Fitting a minibinder to a STAS/SEC14 domain

A binder for this site has to cover greasy and aromatic side chains while accommodating the amides, carboxylates and exposed backbone scattered among them. The target is a STAS/SEC14 domain-containing protein from Paenibacillaceae, possibly just one domain of it. All structures and changes in binding described here are predicted, not measured.

Target sequence: MIFYDSPQATVTWNEENKVVVLQWKSFAKGEQYRIPLNKVLELAVQKRTNKALYDSRHLAVISPDDQEWVAQEWYLRSMEAGITHSALIVPHKAIAKSSANRMLSGMDISNPTQEFHDIDEAFHWLATVK

Starting binder, 90 residues: MSEESRREAERMLRIAERLLEELERNGISPRVVRIFRRSIREFRREIRRASSSSSSSSSSSSESDEEASSALRFLFRFARFLLYIFPPFN

Co-folded model of the target and the binder:
Amino acid sequence: MIFYDSPQATVTWNEENKVVVLQWKSFAKGEQYRIPLNKVLELAVQKRTNKALYDSRHLAVISPDDQEWVAQEWYLRSMEAGITHSALIVPHKAIAKSSANRMLSGMDISNPTQEFHDIDEAFHWLATVK
Amino acid sequence: MSEESRREAERMLRIAERLLEELERNGISPRVVRIFRRSIREFRREIRRASSSSSSSSSSSSESDEEASSALRFLFRFARFLLYIFPPFN
Repeated sequence: MIFYDSPQATVTWNEENKVVVLQWKSFAKGEQYRIPLNKVLELAVQKRTNKALYDSRHLAVISPDDQEWVAQEWYLRSMEAGITHSALIVPHKAIAKSSANRMLSGMDISNPTQEFHDIDEAFHWLATVK
Repeated sequence: MSEESRREAERMLRIAERLLEELERNGISPRVVRIFRRSIREFRREIRRASSSSSSSSSSSSESDEEASSALRFLFRFARFLLYIFPPFN
């Protein structure tokens, strides 16, 4: 079910996996960036899911103002909306942010964020979440 | 705060500082980095507060340890999310 569609992004509901799916299609700034992210939260509340998938394979560099907005406002609102598990699909050329990931892998941290190169692997991982 | 809990908190602080460096390396906005750095300073302050109360018999240091651990877990989830939600620099 397509909940939101723009030149920059789609937000859909995956009924089989009970996941809100945001797919970035191109560069997005300001409202082009913020509206799809807010639609993720709206749909997550409507469907009462704790799972989101963000396909960032086609996303370009995000403006500093938009980054600050995510950090100061949207992230907290995502927790309030009930999102606990996030799968992030990143391009193959993305350099792994591996030193931090290696340090975190030895820690018992719930409410995870996981990166993937393959959307099917991401859905499989989300299916293990209650 | 017990010595074991304090050592774990200090280890977690070092990890948080490494995450801060990863955020900077990946081009995260200096304003967002400052928010993260402020959170690290607050966590250090909470550790010192919990440690200084260890000599008091009326201390609620256990509650302070839980608050510090919760804040640090939030910080780690937050940093990890920021690392992957924004595209890397080319």

The binder meets the target with three helices and two loops. Each candidate mutates the current lead, initially this starting sequence, and is compared with it.

Problem: Binder loop residue I28 only grazes target Q67. What does I28->S do?

Solution: The mutation is predicted to be damaging, and no reliable pose emerges. So slight a contact hardly explains this; isoleucine may support the loop itself.

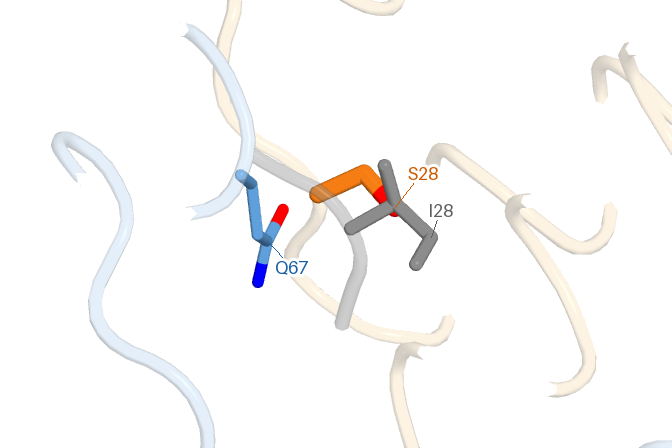
I28->S near target Q67, with the old side chain gray, the new one orange and target residues blue. Only one of the repeated predictions is pictured each time, with dashes for its possible hydrogen bonds; a bond that most other predictions lack is treated as absent in the text.

Problem: R77, in the binder's third helix, brushes target Y75. How does R77->N fare?

Solution: It is predicted to be tolerated, with no gain, so the lead stays. N77 makes a backbone hydrogen bond with target Y75 and touches P112, suggesting the charge is dispensable.

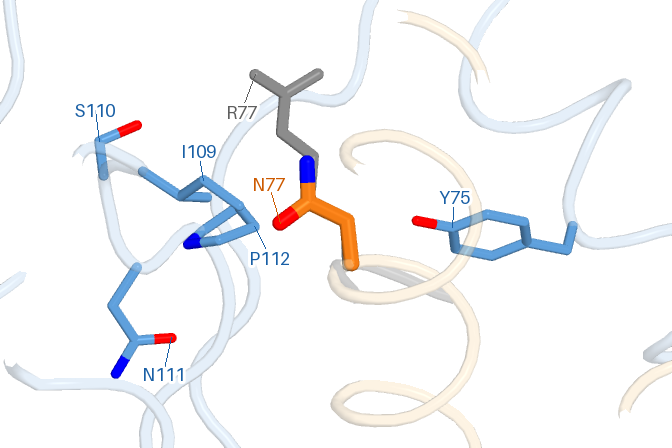
R77->N with target Y75 and I109 through P112.

Problem: What if R77->K keeps that positive charge near target Y75?

Solution: Predicted binding is essentially unchanged. K77 rests against target P112, while binder I15 and F81 shed some packing. Lysine is not adopted.

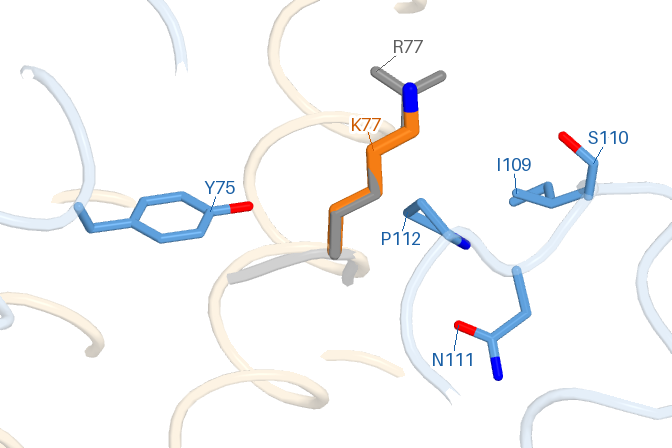
R77->K with target Y75 and I109 through P112.

Problem: F86, in the binder's tail loop, lies against target I62, Q67 and V70. Can F86->L fill that role?

Solution: The swap is predicted to be damaging, leaving the placement uncertain. Leucine is hydrophobic too, but probably cannot match the ring's broad surface.

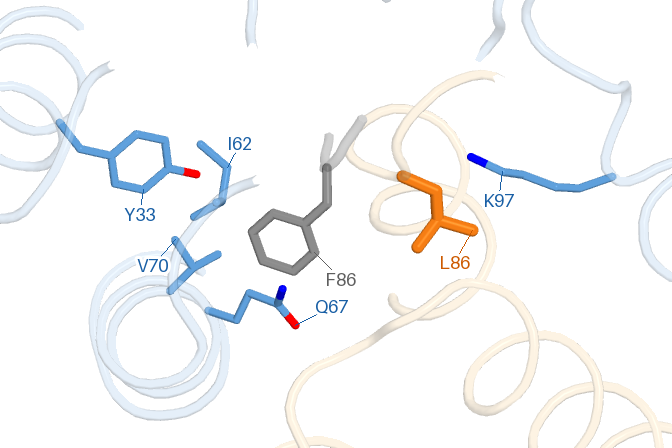
F86->L, overlaid on the earlier pose, with target Y33, I62, Q67, V70 and K97.

Problem: How about F86->S, a small polar group for the same three target residues?

Solution: This too is predicted to be damaging, with no dependable complex. Both replacements point to a need for the ring's size and shape.

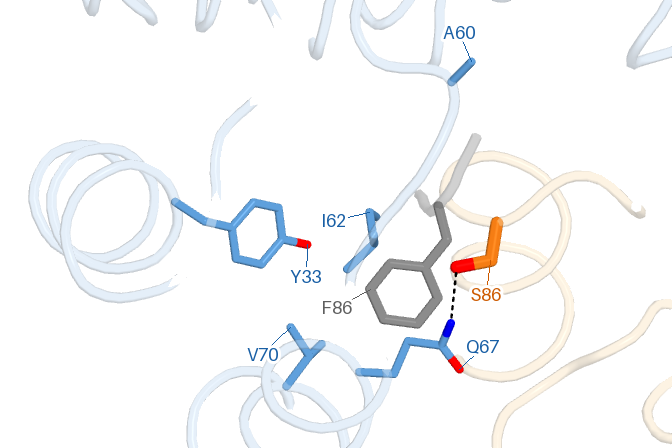
F86->S with target Y33, A60, I62, Q67 and V70.

Problem: I15, in the binder's first helix, touches target M103 and M107. What follows from I15->T?

Solution: The mutation is predicted to be tolerated, and the lead stands. Threonine, also branched, still reaches both methionines, though binder R80 loses its salt bridge to target E115.

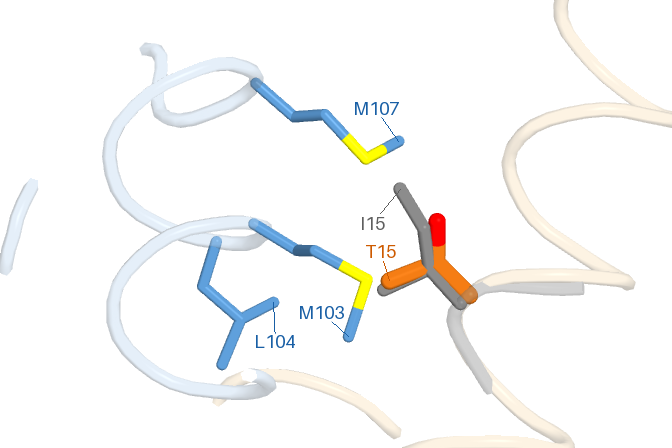
I15->T with target M103, L104 and M107.

Problem: R18, on the same binder helix, leans on target M103. What does R18->L change?

Solution: The predicted effect is neutral, so arginine stays. Leucine keeps the contact, presumably doing the work of arginine's carbon chain. Binder M12 and E22 pick up target I109 and S98, respectively, without evident benefit.

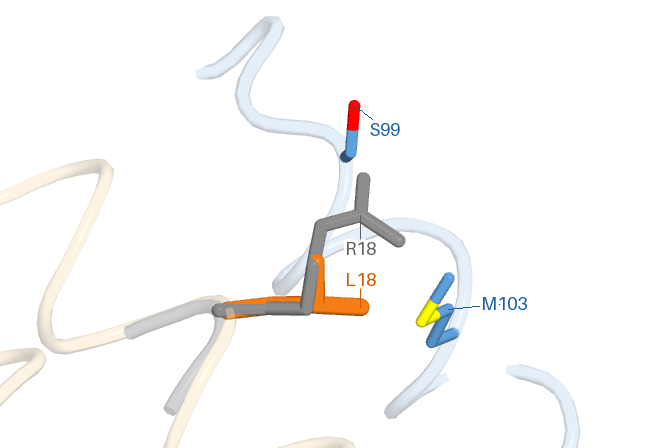
R18->L with target S99 and M103.

Problem: Binder I28 has only a glancing contact with target Q67. Does a ring, I28->Y, suit the spot?

Solution: Tyrosine is predicted to be damaging, and the binder cannot be placed with confidence. With smaller and larger replacements both faring worse, the loop may depend on isoleucine's shape.

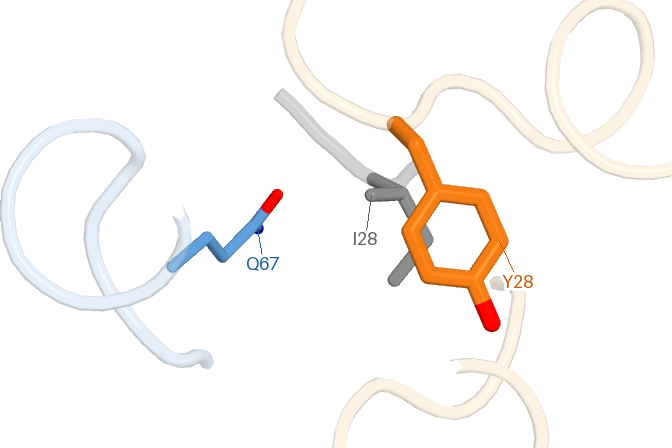
I28->Y near target Q67.

Problem: F89, near the binder's C-terminus, touches target V61. What happens with F89->Q?

Solution: The mutation is predicted to be advantageous and enters the current lead. Q89 packs against target V61 and I62 and hydrogen-bonds to the I62 backbone. Satisfying that backbone, which phenylalanine's ring cannot do, apparently outweighs losing some binder P87 packing and the salt bridge from binder R80.

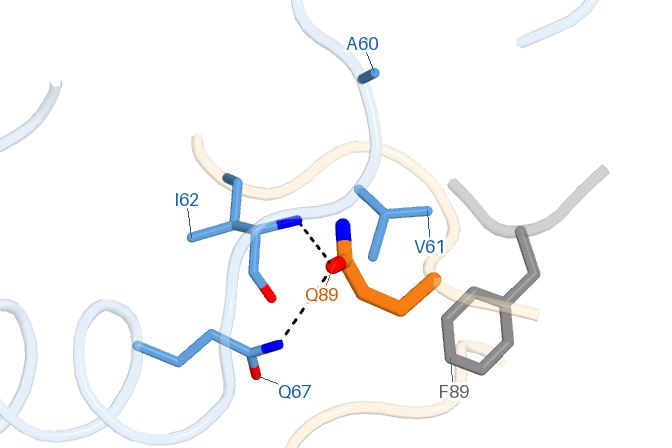
F89->Q with target A60, V61, I62 and Q67.

Problem: Y84, in the binder's third helix, covers target L88, T113, Q114 and E115 and hydrogen-bonds to N101. What is the effect of Y84->A?

Solution: Alanine is predicted to be advantageous, and the lead now carries Q89 and A84. It retains only target L88 and E115, while binder R77 shifts from target P112 to I109, S110 and N111. Removing the ring may let the helix settle better, and alanine also favors helical structure.

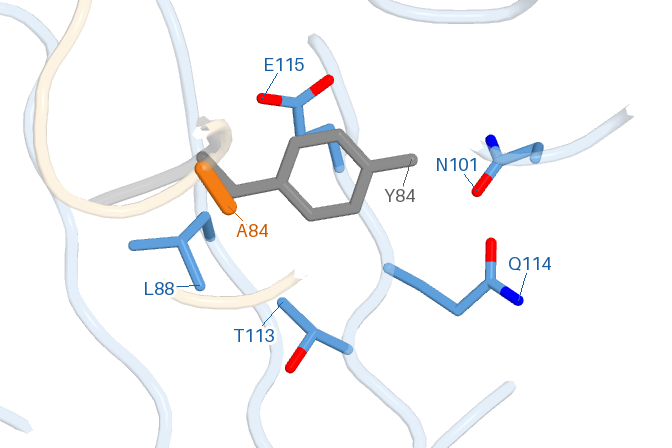
Y84->A with target L88, N101, T113, Q114 and E115.

Problem: One turn away, binder F81 nestles against target W74, Y75 and S86. How does F81->Y compare?

Solution: It is predicted to be severely damaging, with no trustworthy pose. The added hydroxyl probably lacks room or a partner in this aromatic pocket.

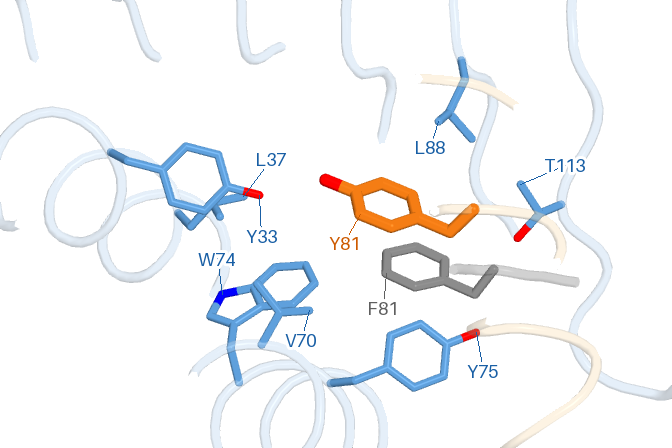
F81->Y with target Y33, L37, V70, W74, Y75, L88 and T113.

Problem: Binder R77 now lies along target I109, S110 and N111, hydrogen-bonding to S110. What does R77->S do?

Solution: Serine is predicted to be tolerated, though not adopted. It touches only target N111, so arginine's extra contacts seem to add little.

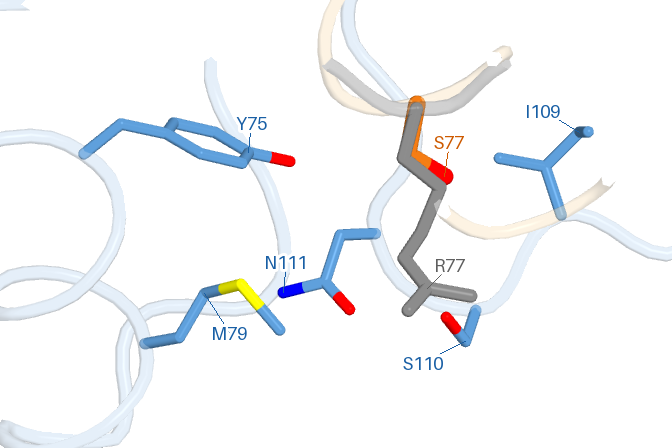
R77->S with target Y75, M79, I109, S110 and N111.

Problem: E22, in the binder's first helix, hydrogen-bonds to target S99 and touches M103. How does E22->H perform?

Solution: The prediction is that it is strongly damaging. Histidine keeps the M103 contact but loses the hydrogen bond, perhaps for lack of glutamate's reach. Farther off, binder I85 leaves target Y54 and binder Q89 loses its bond to target I62, suggesting a wider shift.

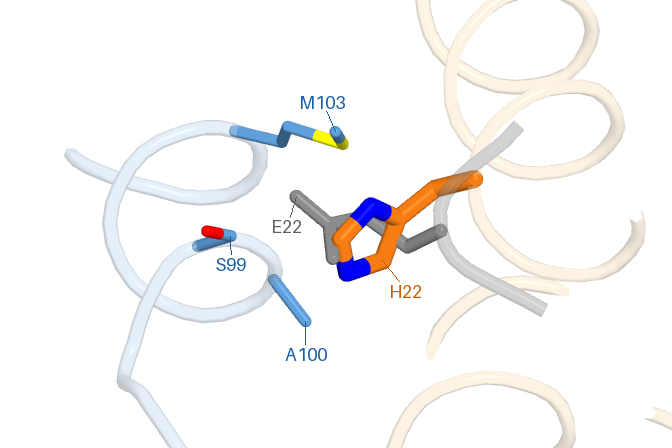
E22->H with target S99, A100 and M103.

Problem: What if R77->I puts a hydrophobe where the binder meets target I109, S110 and N111?

Solution: Predicted binding holds level, as does the lead. Isoleucine touches target P112 instead. Charged, polar and greasy residues all serve, so this position seems peripheral.

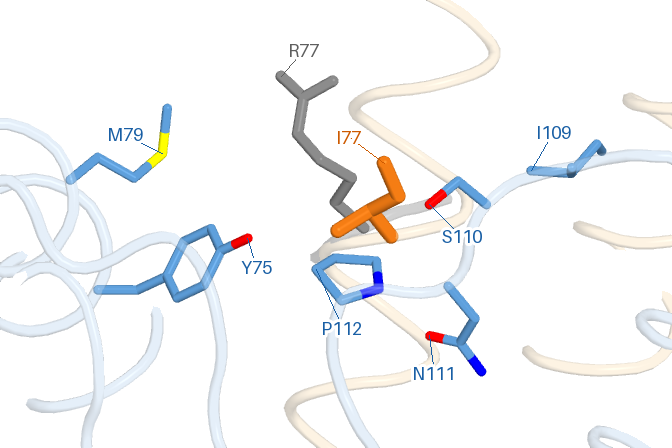
R77->I with target Y75, M79 and I109 through P112.

Problem: R80, in the binder's third helix, hydrogen-bonds to target N101, packs against L104 and T113, and pairs with E115. Can R80->K stand in?

Solution: Lysine is predicted to be tolerated, without displacing the lead. It keeps the N101 bond and the packing, trading the salt bridge for a bond to the target T113 backbone. A long chain with a donor tip appears sufficient.

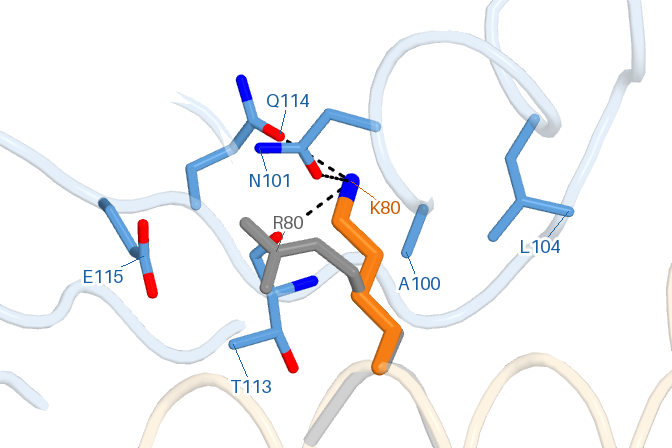
R80->K with target A100, N101, L104, T113, Q114 and E115.

Problem: L19, in the binder's first helix, sits on target A100. What comes of L19->K?

Solution: The mutation is predicted to be highly damaging, and no convincing binding mode remains. A charge is probably costly against this nonpolar patch.

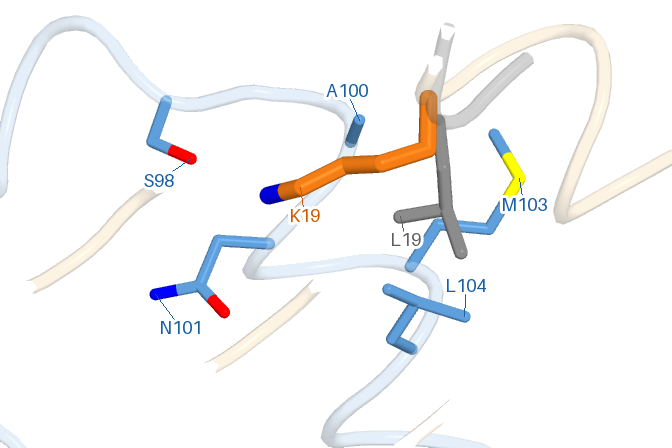
L19->K with target S98, A100, N101, M103 and L104.

Problem: Binder F81 contacts target W74, Y75 and S86. What about shrinking it with F81->A?

Solution: This is predicted to be severely damaging, and the pose becomes unreliable. Alanine likely leaves a cavity; taken with tyrosine, it suggests a pocket closely matched to phenylalanine.

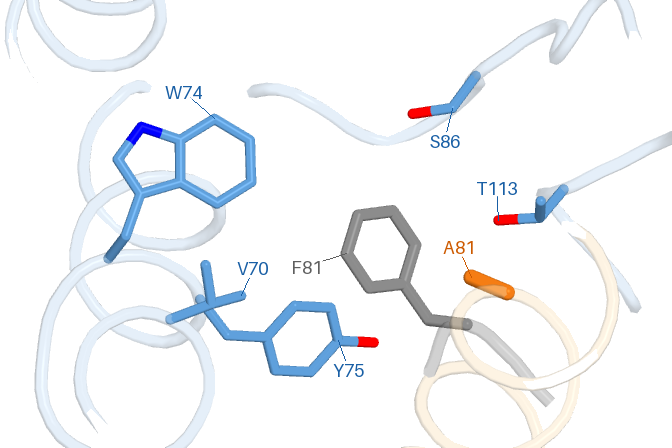
F81->A with target V70, W74, Y75, S86 and T113.

Problem: How does L19->Q, polar but uncharged, do at the binder's contact with target A100?

Solution: Glutamine is predicted to be tolerated, and the lead keeps leucine. Q19 only skims target A100; binder I15 and E22 gain packing while F76 and R80 lose some. Lysine's trouble was therefore probably charge or length, more than polarity.

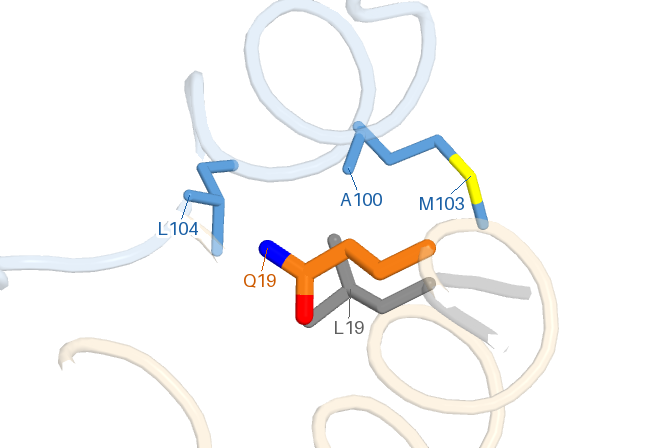
L19->Q with target A100, M103 and L104.

Problem: Binder loop residue S29 touches target P64 and Q67, with a backbone hydrogen bond to Q67. What does S29->A bring?

Solution: The mutation is predicted to be advantageous and joins the lead. The contacts are unchanged and do not explain the gain, though a methyl may suit the neighboring proline better than a hydroxyl.

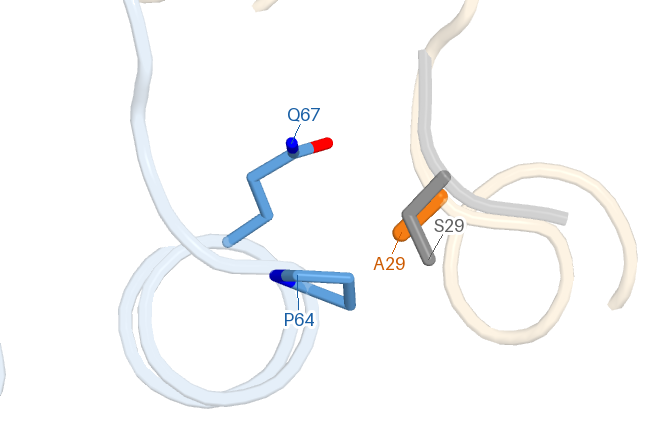
S29->A with target P64 and Q67.

The best design combines S29->A/Y84->A/F89->Q. It has a confidently modelled interface and is predicted to bind far better than the start.

Final binder: MSEESRREAERMLRIAERLLEELERNGIAPRVVRIFRRSIREFRREIRRASSSSSSSSSSSSESDEEASSALRFLFRFARFLLAIFPPQN

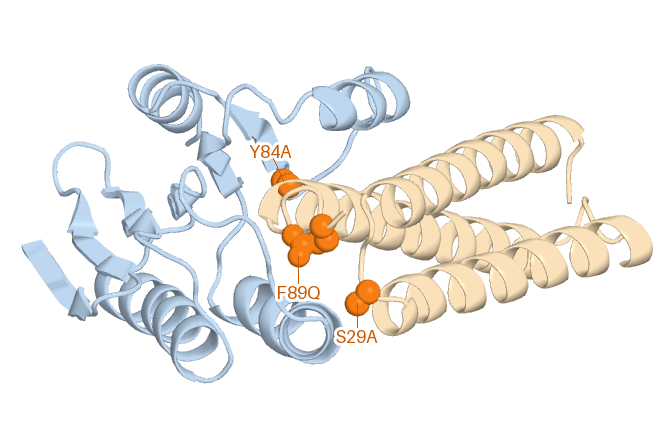
The final complex, with the target pale blue, the binder pale orange and the mutated side chains as orange spheres.

The predictions favor two phenylalanine anchors on the binder: F81 against target W74 and Y75, and F86 against target I62 and V70. Around them, they favor alanine at binder positions 29 and 84, and glutamine at 89 to bond with the target's backbone at I62. Binder E22 and I28 are best retained, although the contacts do not show why the latter matters. Binder F74, F76 and F78 add further packing but were never varied.

There is modelled latitude elsewhere on the binder: position 80 takes arginine or lysine, 19 takes leucine or glutamine, 15 and 18 each accept a substitute, and 77 accepts everything tried. The changes to avoid, by these predictions, are lysine at 19, histidine at 22, serine or tyrosine at 28, and any shrinking of either anchor or addition of a hydroxyl to F81.